The target is a polymerase nucleotidyl transferase domain-containing protein from Verrucomicrobiota.

Target sequence: MKARRLIREDTLRDPRYPAHKIADQLLPYLRVLVEQFQPHRVILFGSYAYGQPNRDSDVDLLIIKELRQSPLKEAIAIRQAWWPVRKVSASLPFDLLVIDEAGHRERLEHAAGFYDRAVSEGLTLA

Starting nanobody sequence: EVQLVESGGGLVQPGGSLRLSCAASGRTFGISIMGWFRQAPGQEREFVALIWWKWGVTDYSDSAKGRFTISRDNAKNTVYLQMNSLKPEDTGVYFCAAYGGGRSNPLYWGQGTQVTVSS

Structure prediction before any mutation:
Amino acid sequence: MKARRLIREDTLRDPRYPAHKIADQLLPYLRVLVEQFQPHRVILFGSYAYGQPNRDSDVDLLIIKELRQSPLKEAIAIRQAWWPVRKVSASLPFDLLVIDEAGHRERLEHAAGFYDRAVSEGLTLA
Amino acid sequence: EVQLVESGGGLVQPGGSLRLSCAASGRTFGISIMGWFRQAPGQEREFVALIWWKWGVTDYSDSAKGRFTISRDNAKNTVYLQMNSLKPEDTGVYFCAAYGGGRSNPLYWGQGTQVTVSS
Repeated sequence: MKARRLIREDTLRDPRYPAHKIADQLLPYLRVLVEQFQPHRVILFGSYAYGQPNRDSDVDLLIIKELRQSPLKEAIAIRQAWWPVRKVSASLPFDLLVIDEAGHRERLEHAAGFYDRAVSEGLTLA
Repeated sequence: EVQLVESGGGLVQPGGSLRLSCAASGRTFGISIMGWFRQAPGQEREFVALIWWKWGVTDYSDSAKGRFTISRDNAKNTVYLQMNSLKPEDTGVYFCAAYGGGRSNPLYWGQGTQVTVSS
């Protein structure tokens, strides 16, 4: 797997988006996520994509991947894999929404306002 | 640091309904996911339903879809599981779980509430 080639670093570093301010801190987390969990898509949404983040703002990630266990256990597994990254990068306040393709399609059909915005205005980073 | 107290379990006939509650107390800010798992004797805990606290997004196991509804009351730090059309295979101890509160990746469990569905 070529995690560095799968991550849209040019998008993450684009100064039009607030996320560029944390690109160096976020990249190591994204590499682990892509390498170990093979997500279908990773979308950054919320204030770091289209708002005005502050130091207390969450880094909101929508992670579309095959679920091999409950979504809770998937979120736990990702955070456990991220534990060593905290030693070489800043600790970031992630909030993770982990779903599969069927759940993604269902939510698009039911027009959840935050979800539609996350998909349309979010930053696809992998 | 987070305490979870379940209630609402009991004995019900097939086709009946129950509403479970789980009240969270303690350092509850920062909880990102709350949910329900269940366990029958001799089996592993299995996922039933969850809700992402920040966004109100819900997800369900295949066995729960269409029959169970998870919901929340933010003012009371409480999640509910409305269980309709209950079947004998729904019998088990139902556990509340909370994830993401406090420091790194804490996972909290309640003590469970018994649900028995029998004719």

All structures and effects described here come from computation, and none has been measured in an experiment.

What happens when the binder receives I33V, A97V and Y99R together? Predicted binding is weaker, so the starting design remains the template, the best design so far. In CDR3, Y99 lies against target L72, A75, I76 and R79, whereas R99 puts a positive charge beside target R79. V33 in CDR1 nearly loses target L72, while V97 moves against it. Charge repulsion is a plausible cause, though no replacement is isolated.

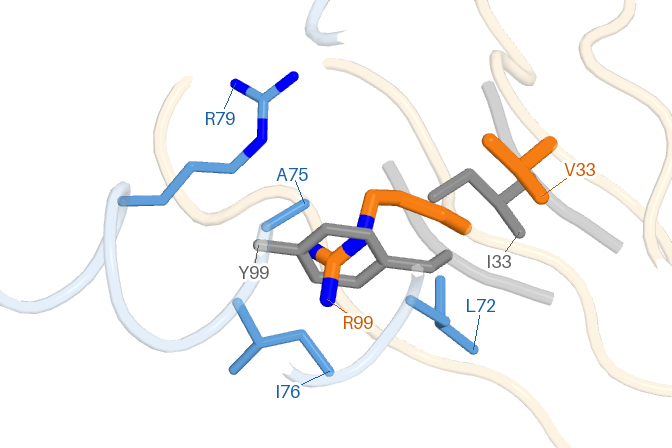
Y99R and I33V are shown with target L72, A75, I76 and R79, with old side chains gray, new ones orange and target residues blue. The close-ups each come from a single predicted structure, whose polar contacts are dashed; some don't hold up in repeat predictions, and the text doesn't count them.

How does Y99D fare on its own? It is predicted to be strongly deleterious and is dropped. The tyrosine's contacts along the target helix give way to no reliable bound arrangement. An acid might seem suited to target R79, but in this template it apparently cannot stand in for the ring.

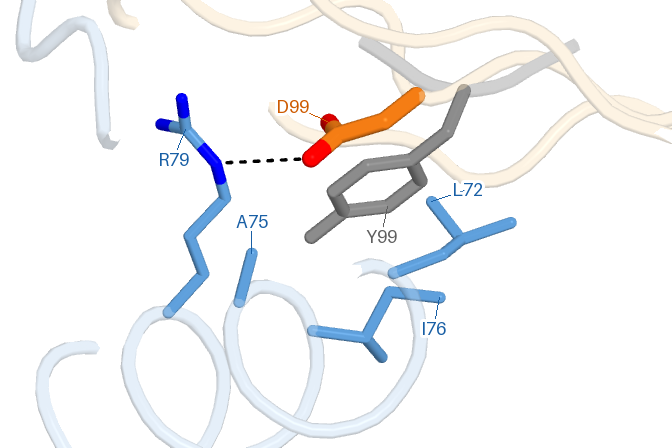
Y99D is shown beside target L72, A75, I76 and R79.

What does S104L do in CDR3? The modelled interaction gets weaker, and serine stays. S104 has no lasting contact, and leucine only grazes target R86, while binder V57 loses target L97. The added hydrophobic surface seems to find little to cover.

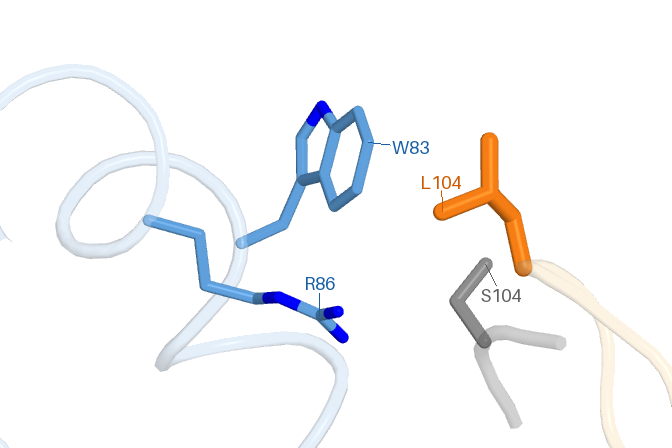
S104L appears with target W83 and R86.

What follows from the charge reversal K54E in CDR2? It is expected to reduce affinity greatly and is discarded. K54 forms salt bridges with target D58 and D60, whereas the variant cannot be placed with confidence. Glutamate would probably be repelled by this acidic patch.

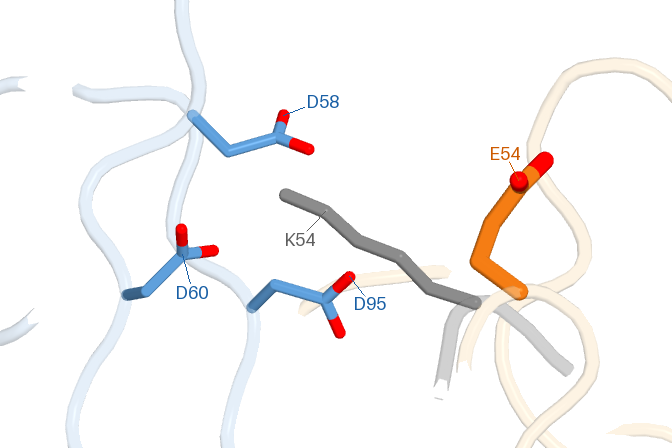
K54E is overlaid on the template's pose near target D58, D60 and D95.

And what about K54H? Predicted binding is again far weaker, so lysine stays. Histidine loses the salt bridges and merely brushes target D95. Since it is shorter and mostly uncharged, the two replacements together suggest that avoiding repulsion is not enough: this site favors a positive charge with reach.

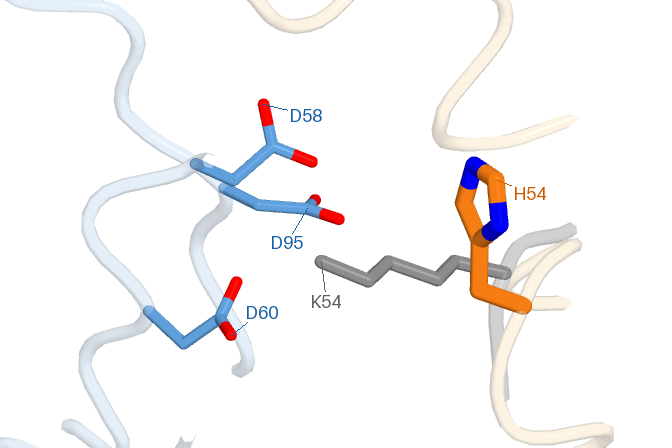
K54H is shown with target D58, D60 and D95.

How do V57F, A97G and L107F act together? They are expected to hurt, and the template is unchanged. In CDR2, F57 keeps valine's contacts with target L97, R107 and F114 and adds I99 and Y115. In CDR3, G97 gives up a faint touch on target L72, and residue 107 shifts from target I76 to L72. Binder F47 and L50 also lose target P71, and binder W55 loses target D95, which may outweigh the local gain.

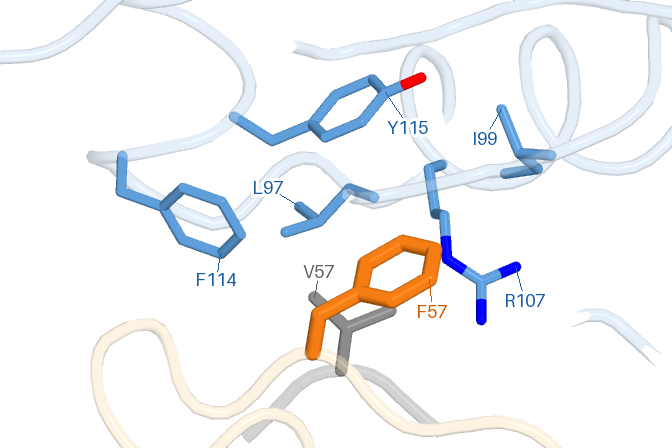
V57F is drawn among target L97, I99, R107, F114 and Y115.

What comes of combining L50F, S104D and N105G? The modelled interaction gets weaker, so none is kept. L50 in CDR2 rests on target P71 and L72, but phenylalanine retains only L72, and binder F47 also leaves P71. Residue 104 still has no stable partner, and G105 loses asparagine's contact with target R79. The ring at 50 may fit poorly, but its share is unknown.

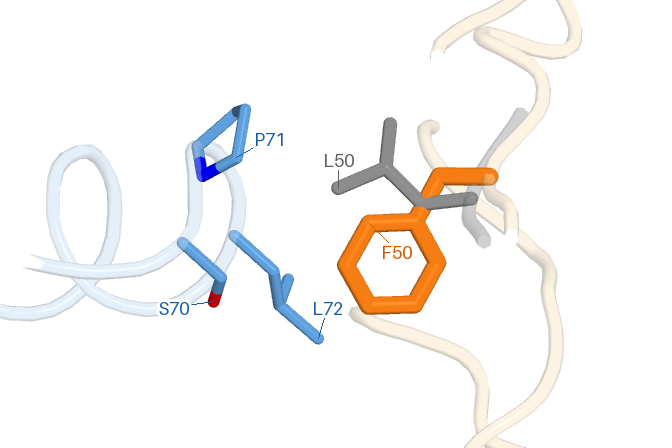
L50F appears beside target S70, P71 and L72.

What does V57F do alone? It is predicted to be neutral, and valine stays. The ring again reaches target I99 and Y115, but binder W55 loses target L96 and binder D59 loses target P71, so gains and losses may cancel. This suggests that the earlier setback with V57F involved A97G, L107F or the combination.

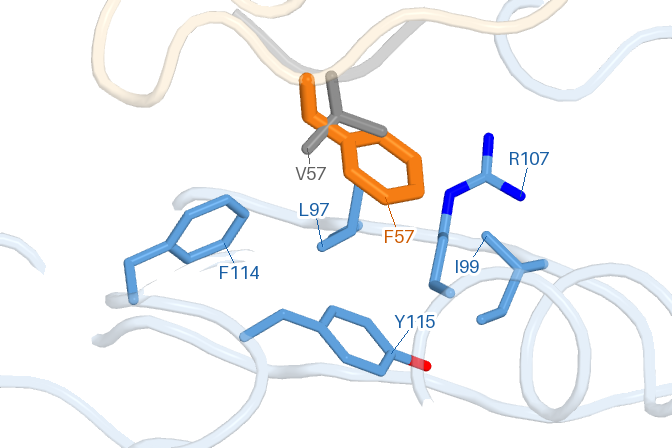
V57F is shown with target L97, I99, R107, F114 and Y115.

What is the effect of P106K in CDR3? Predicted binding is stronger, and this variant becomes the template. Neither proline nor lysine holds a steady contact with the target, so the contacts do not explain the gain. Removing proline's backbone constraint might let the loop settle differently.

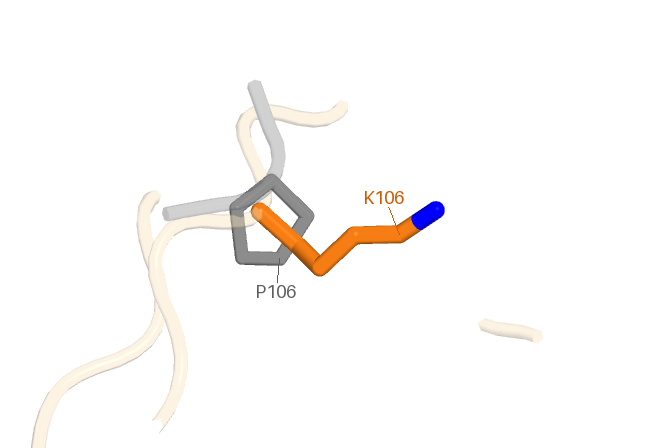
P106K is shown with no target residue near enough to draw.

How does this template respond to Y99D, G102S and N105G? The set is expected to enhance affinity, and all three are carried forward. Y99 here touches target L72, I76 and R79 and hydrogen-bonds to R79; D99 keeps I76 and R79 and forms a salt bridge with the latter. S102 trades glycine's backbone hydrogen bonds to target R79 and F94 for contact with P93, while G105 only skims the helix where asparagine met R79.

Elsewhere, binder F37 moves from target L72 to K73, binder L107 gains target L72, and binder F47 and W52 lose target P71 and V98, respectively. Y99D alone is strongly deleterious in the starting model, so its effect seems to depend on the surrounding loop, which now also carries K106.

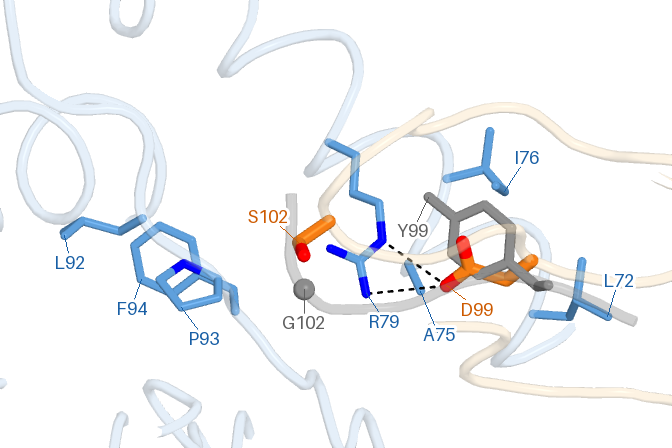
G102S and Y99D appear with target residues including I76, R79, P93 and F94.

What happens with W55Y, T58D and G101D? The modelled interaction gets much weaker, and the template stands. W55 in CDR2 spans target F45, D60, D95, L96, L97 and F114; tyrosine covers only F45 and F114 and hydrogen-bonds to D60. Binder residue 58 keeps its backbone bond to target R107, and residue 101 still just brushes target R79. Despite new hydrogen bonds to R79 elsewhere, binder K54 loses its salt bridge to target D58. The smaller ring is a likely contributor, though the added acids may matter too.

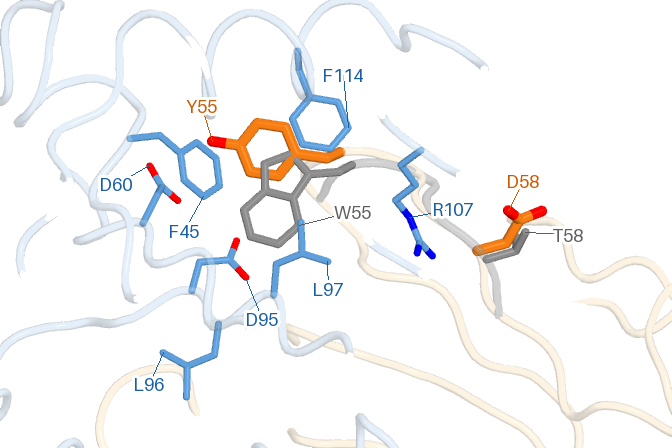
W55Y and T58D are shown with target residues including F45, D60, R107 and F114.

How does I33M in CDR1 fare? It is expected to hurt, so isoleucine stays. Both side chains sit against target L72, and binder S32 even gains a hydrogen bond to target R79. The contacts leave this result unexplained.

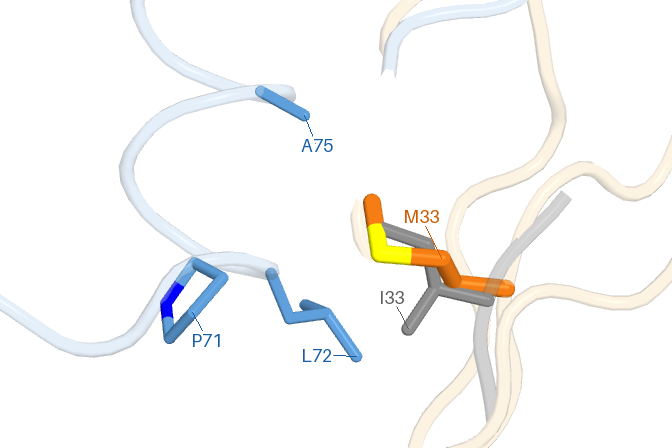
I33M is drawn beside target P71, L72 and A75.

What does R103P do in CDR3? It is predicted to be beneficial and joins the template. Arginine only grazes target R86, whereas proline lies against target W83. Binder S104 also meets W83, and the G105 backbone hydrogen-bonds to target Q80, although binder W55 and S102 lose target L96 and P93, respectively. Proline may both steady the loop and offer the tryptophan a nonpolar face.

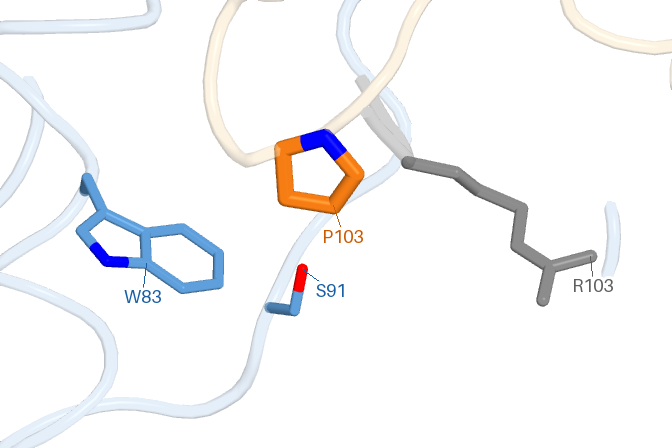
R103P appears with target W83 and S91, with the old binder overlaid on the new pose.

What about G105F? Predicted binding is far weaker, and glycine is retained. Phenylalanine reaches target R79 and R86, but the backbone bond to Q80 disappears. Binder S104 also loses target W83, and binder L50 loses target L72, which F37 regains. The bulky ring probably displaces the loop.

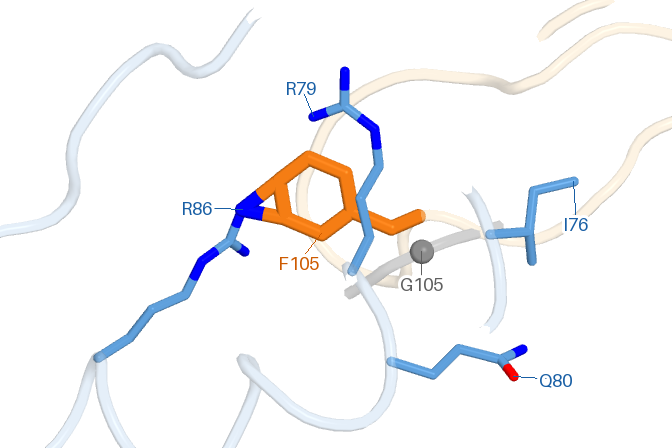
G105F is shown among target I76, R79, Q80 and R86.

How do S32D, S104G and L107F fare together? They are expected to reduce affinity sharply and are dropped. In the template, S32 hydrogen-bonds to target D95, S104 touches target W83, and L107 fits against target L72, K73 and I76. The variant has no dependable placement. An acid beside target D95 could be repelled, but any of the replacements may contribute.

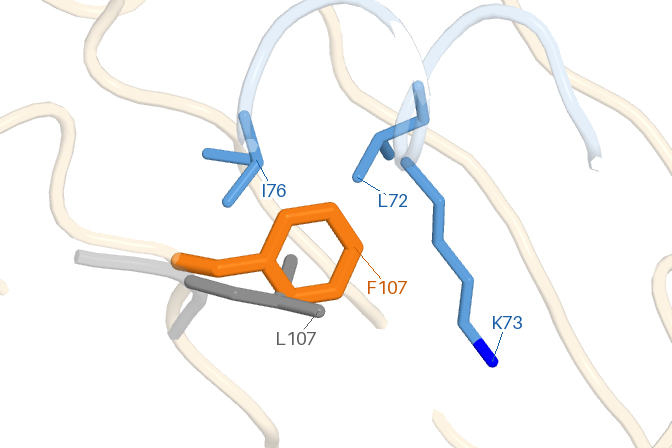
L107F is overlaid on the template's pose beside target L72, K73 and I76.

What does L50I change? The replacement is predicted to be neutral, and leucine stays. Both isomers contact target P71 and L72, suggesting that this site tolerates different branching at the same size.

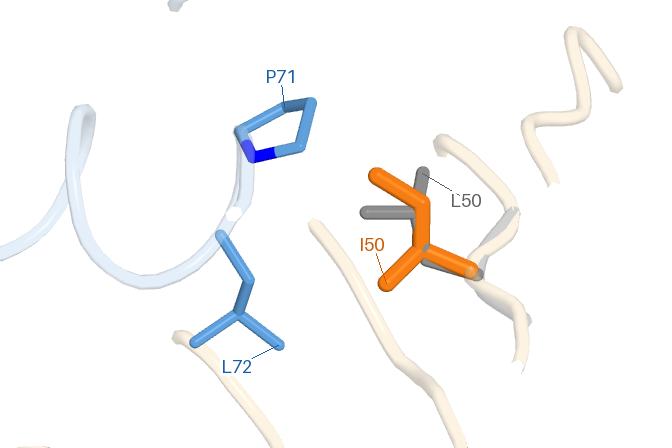
L50I appears with target P71 and L72.

What results from L50F, V57T and D99G? The set is predicted to be strongly deleterious, leaving the template as it is. No trustworthy complex emerges to compare with the template, where L50 meets target P71 and L72, V57 meets target R107 and F114, and D99 pairs with target R79. Glycine cannot form that salt bridge, while added bulk at 50 and polarity at 57 may compound the loss.

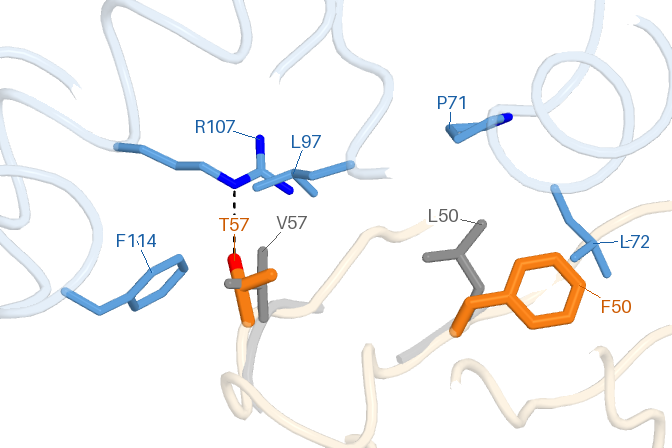
V57T and L50F are overlaid on the template's pose near target P71, L72, L97, R107 and F114.

The best design overall carries Y99D, G102S, R103P, N105G and P106K, all in CDR3. Its predicted binding is far stronger than that of the start, and its interface is modelled with confidence.

Final sequence: EVQLVESGGGLVQPGGSLRLSCAASGRTFGISIMGWFRQAPGQEREFVALIWWKWGVTDYSDSAKGRFTISRDNAKNTVYLQMNSLKPEDTGVYFCAADGGSPSGKLYWGQGTQVTVSS

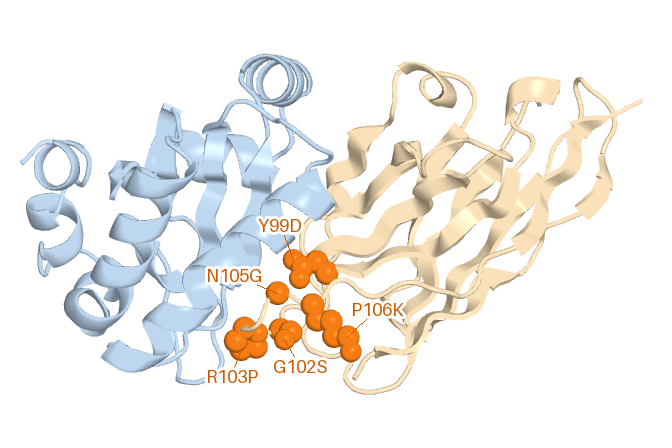
The final complex shows the target in pale blue and the binder in pale orange, with side chains that differ from the start as orange spheres.

For this target, the predictions favor a CDR2 with a long positive side chain at 54, facing target D58 and D60, and large aromatics at 52 and 55, covering the surface around target L97. Medium aliphatic residues at binder positions 33, 50 and 107 suit the helix around target L72. Position 57 accepts valine or phenylalanine, and S32 supplies a hydrogen bond to target D95.

In CDR3, they favor a combination: aspartate at 99 paired with target R79, proline at 103 against target W83, and glycine at 105 bonding to target Q80, in a loop that also carries S102 and K106. They disfavor glutamate or histidine at 54, methionine at 33, leucine at 104, a bulky ring at 105, and aspartate at 99 in the otherwise unchanged loop. The case against phenylalanine at 50 or 107, tyrosine at 55 and arginine at 99 is less certain, because each appears only alongside other replacements.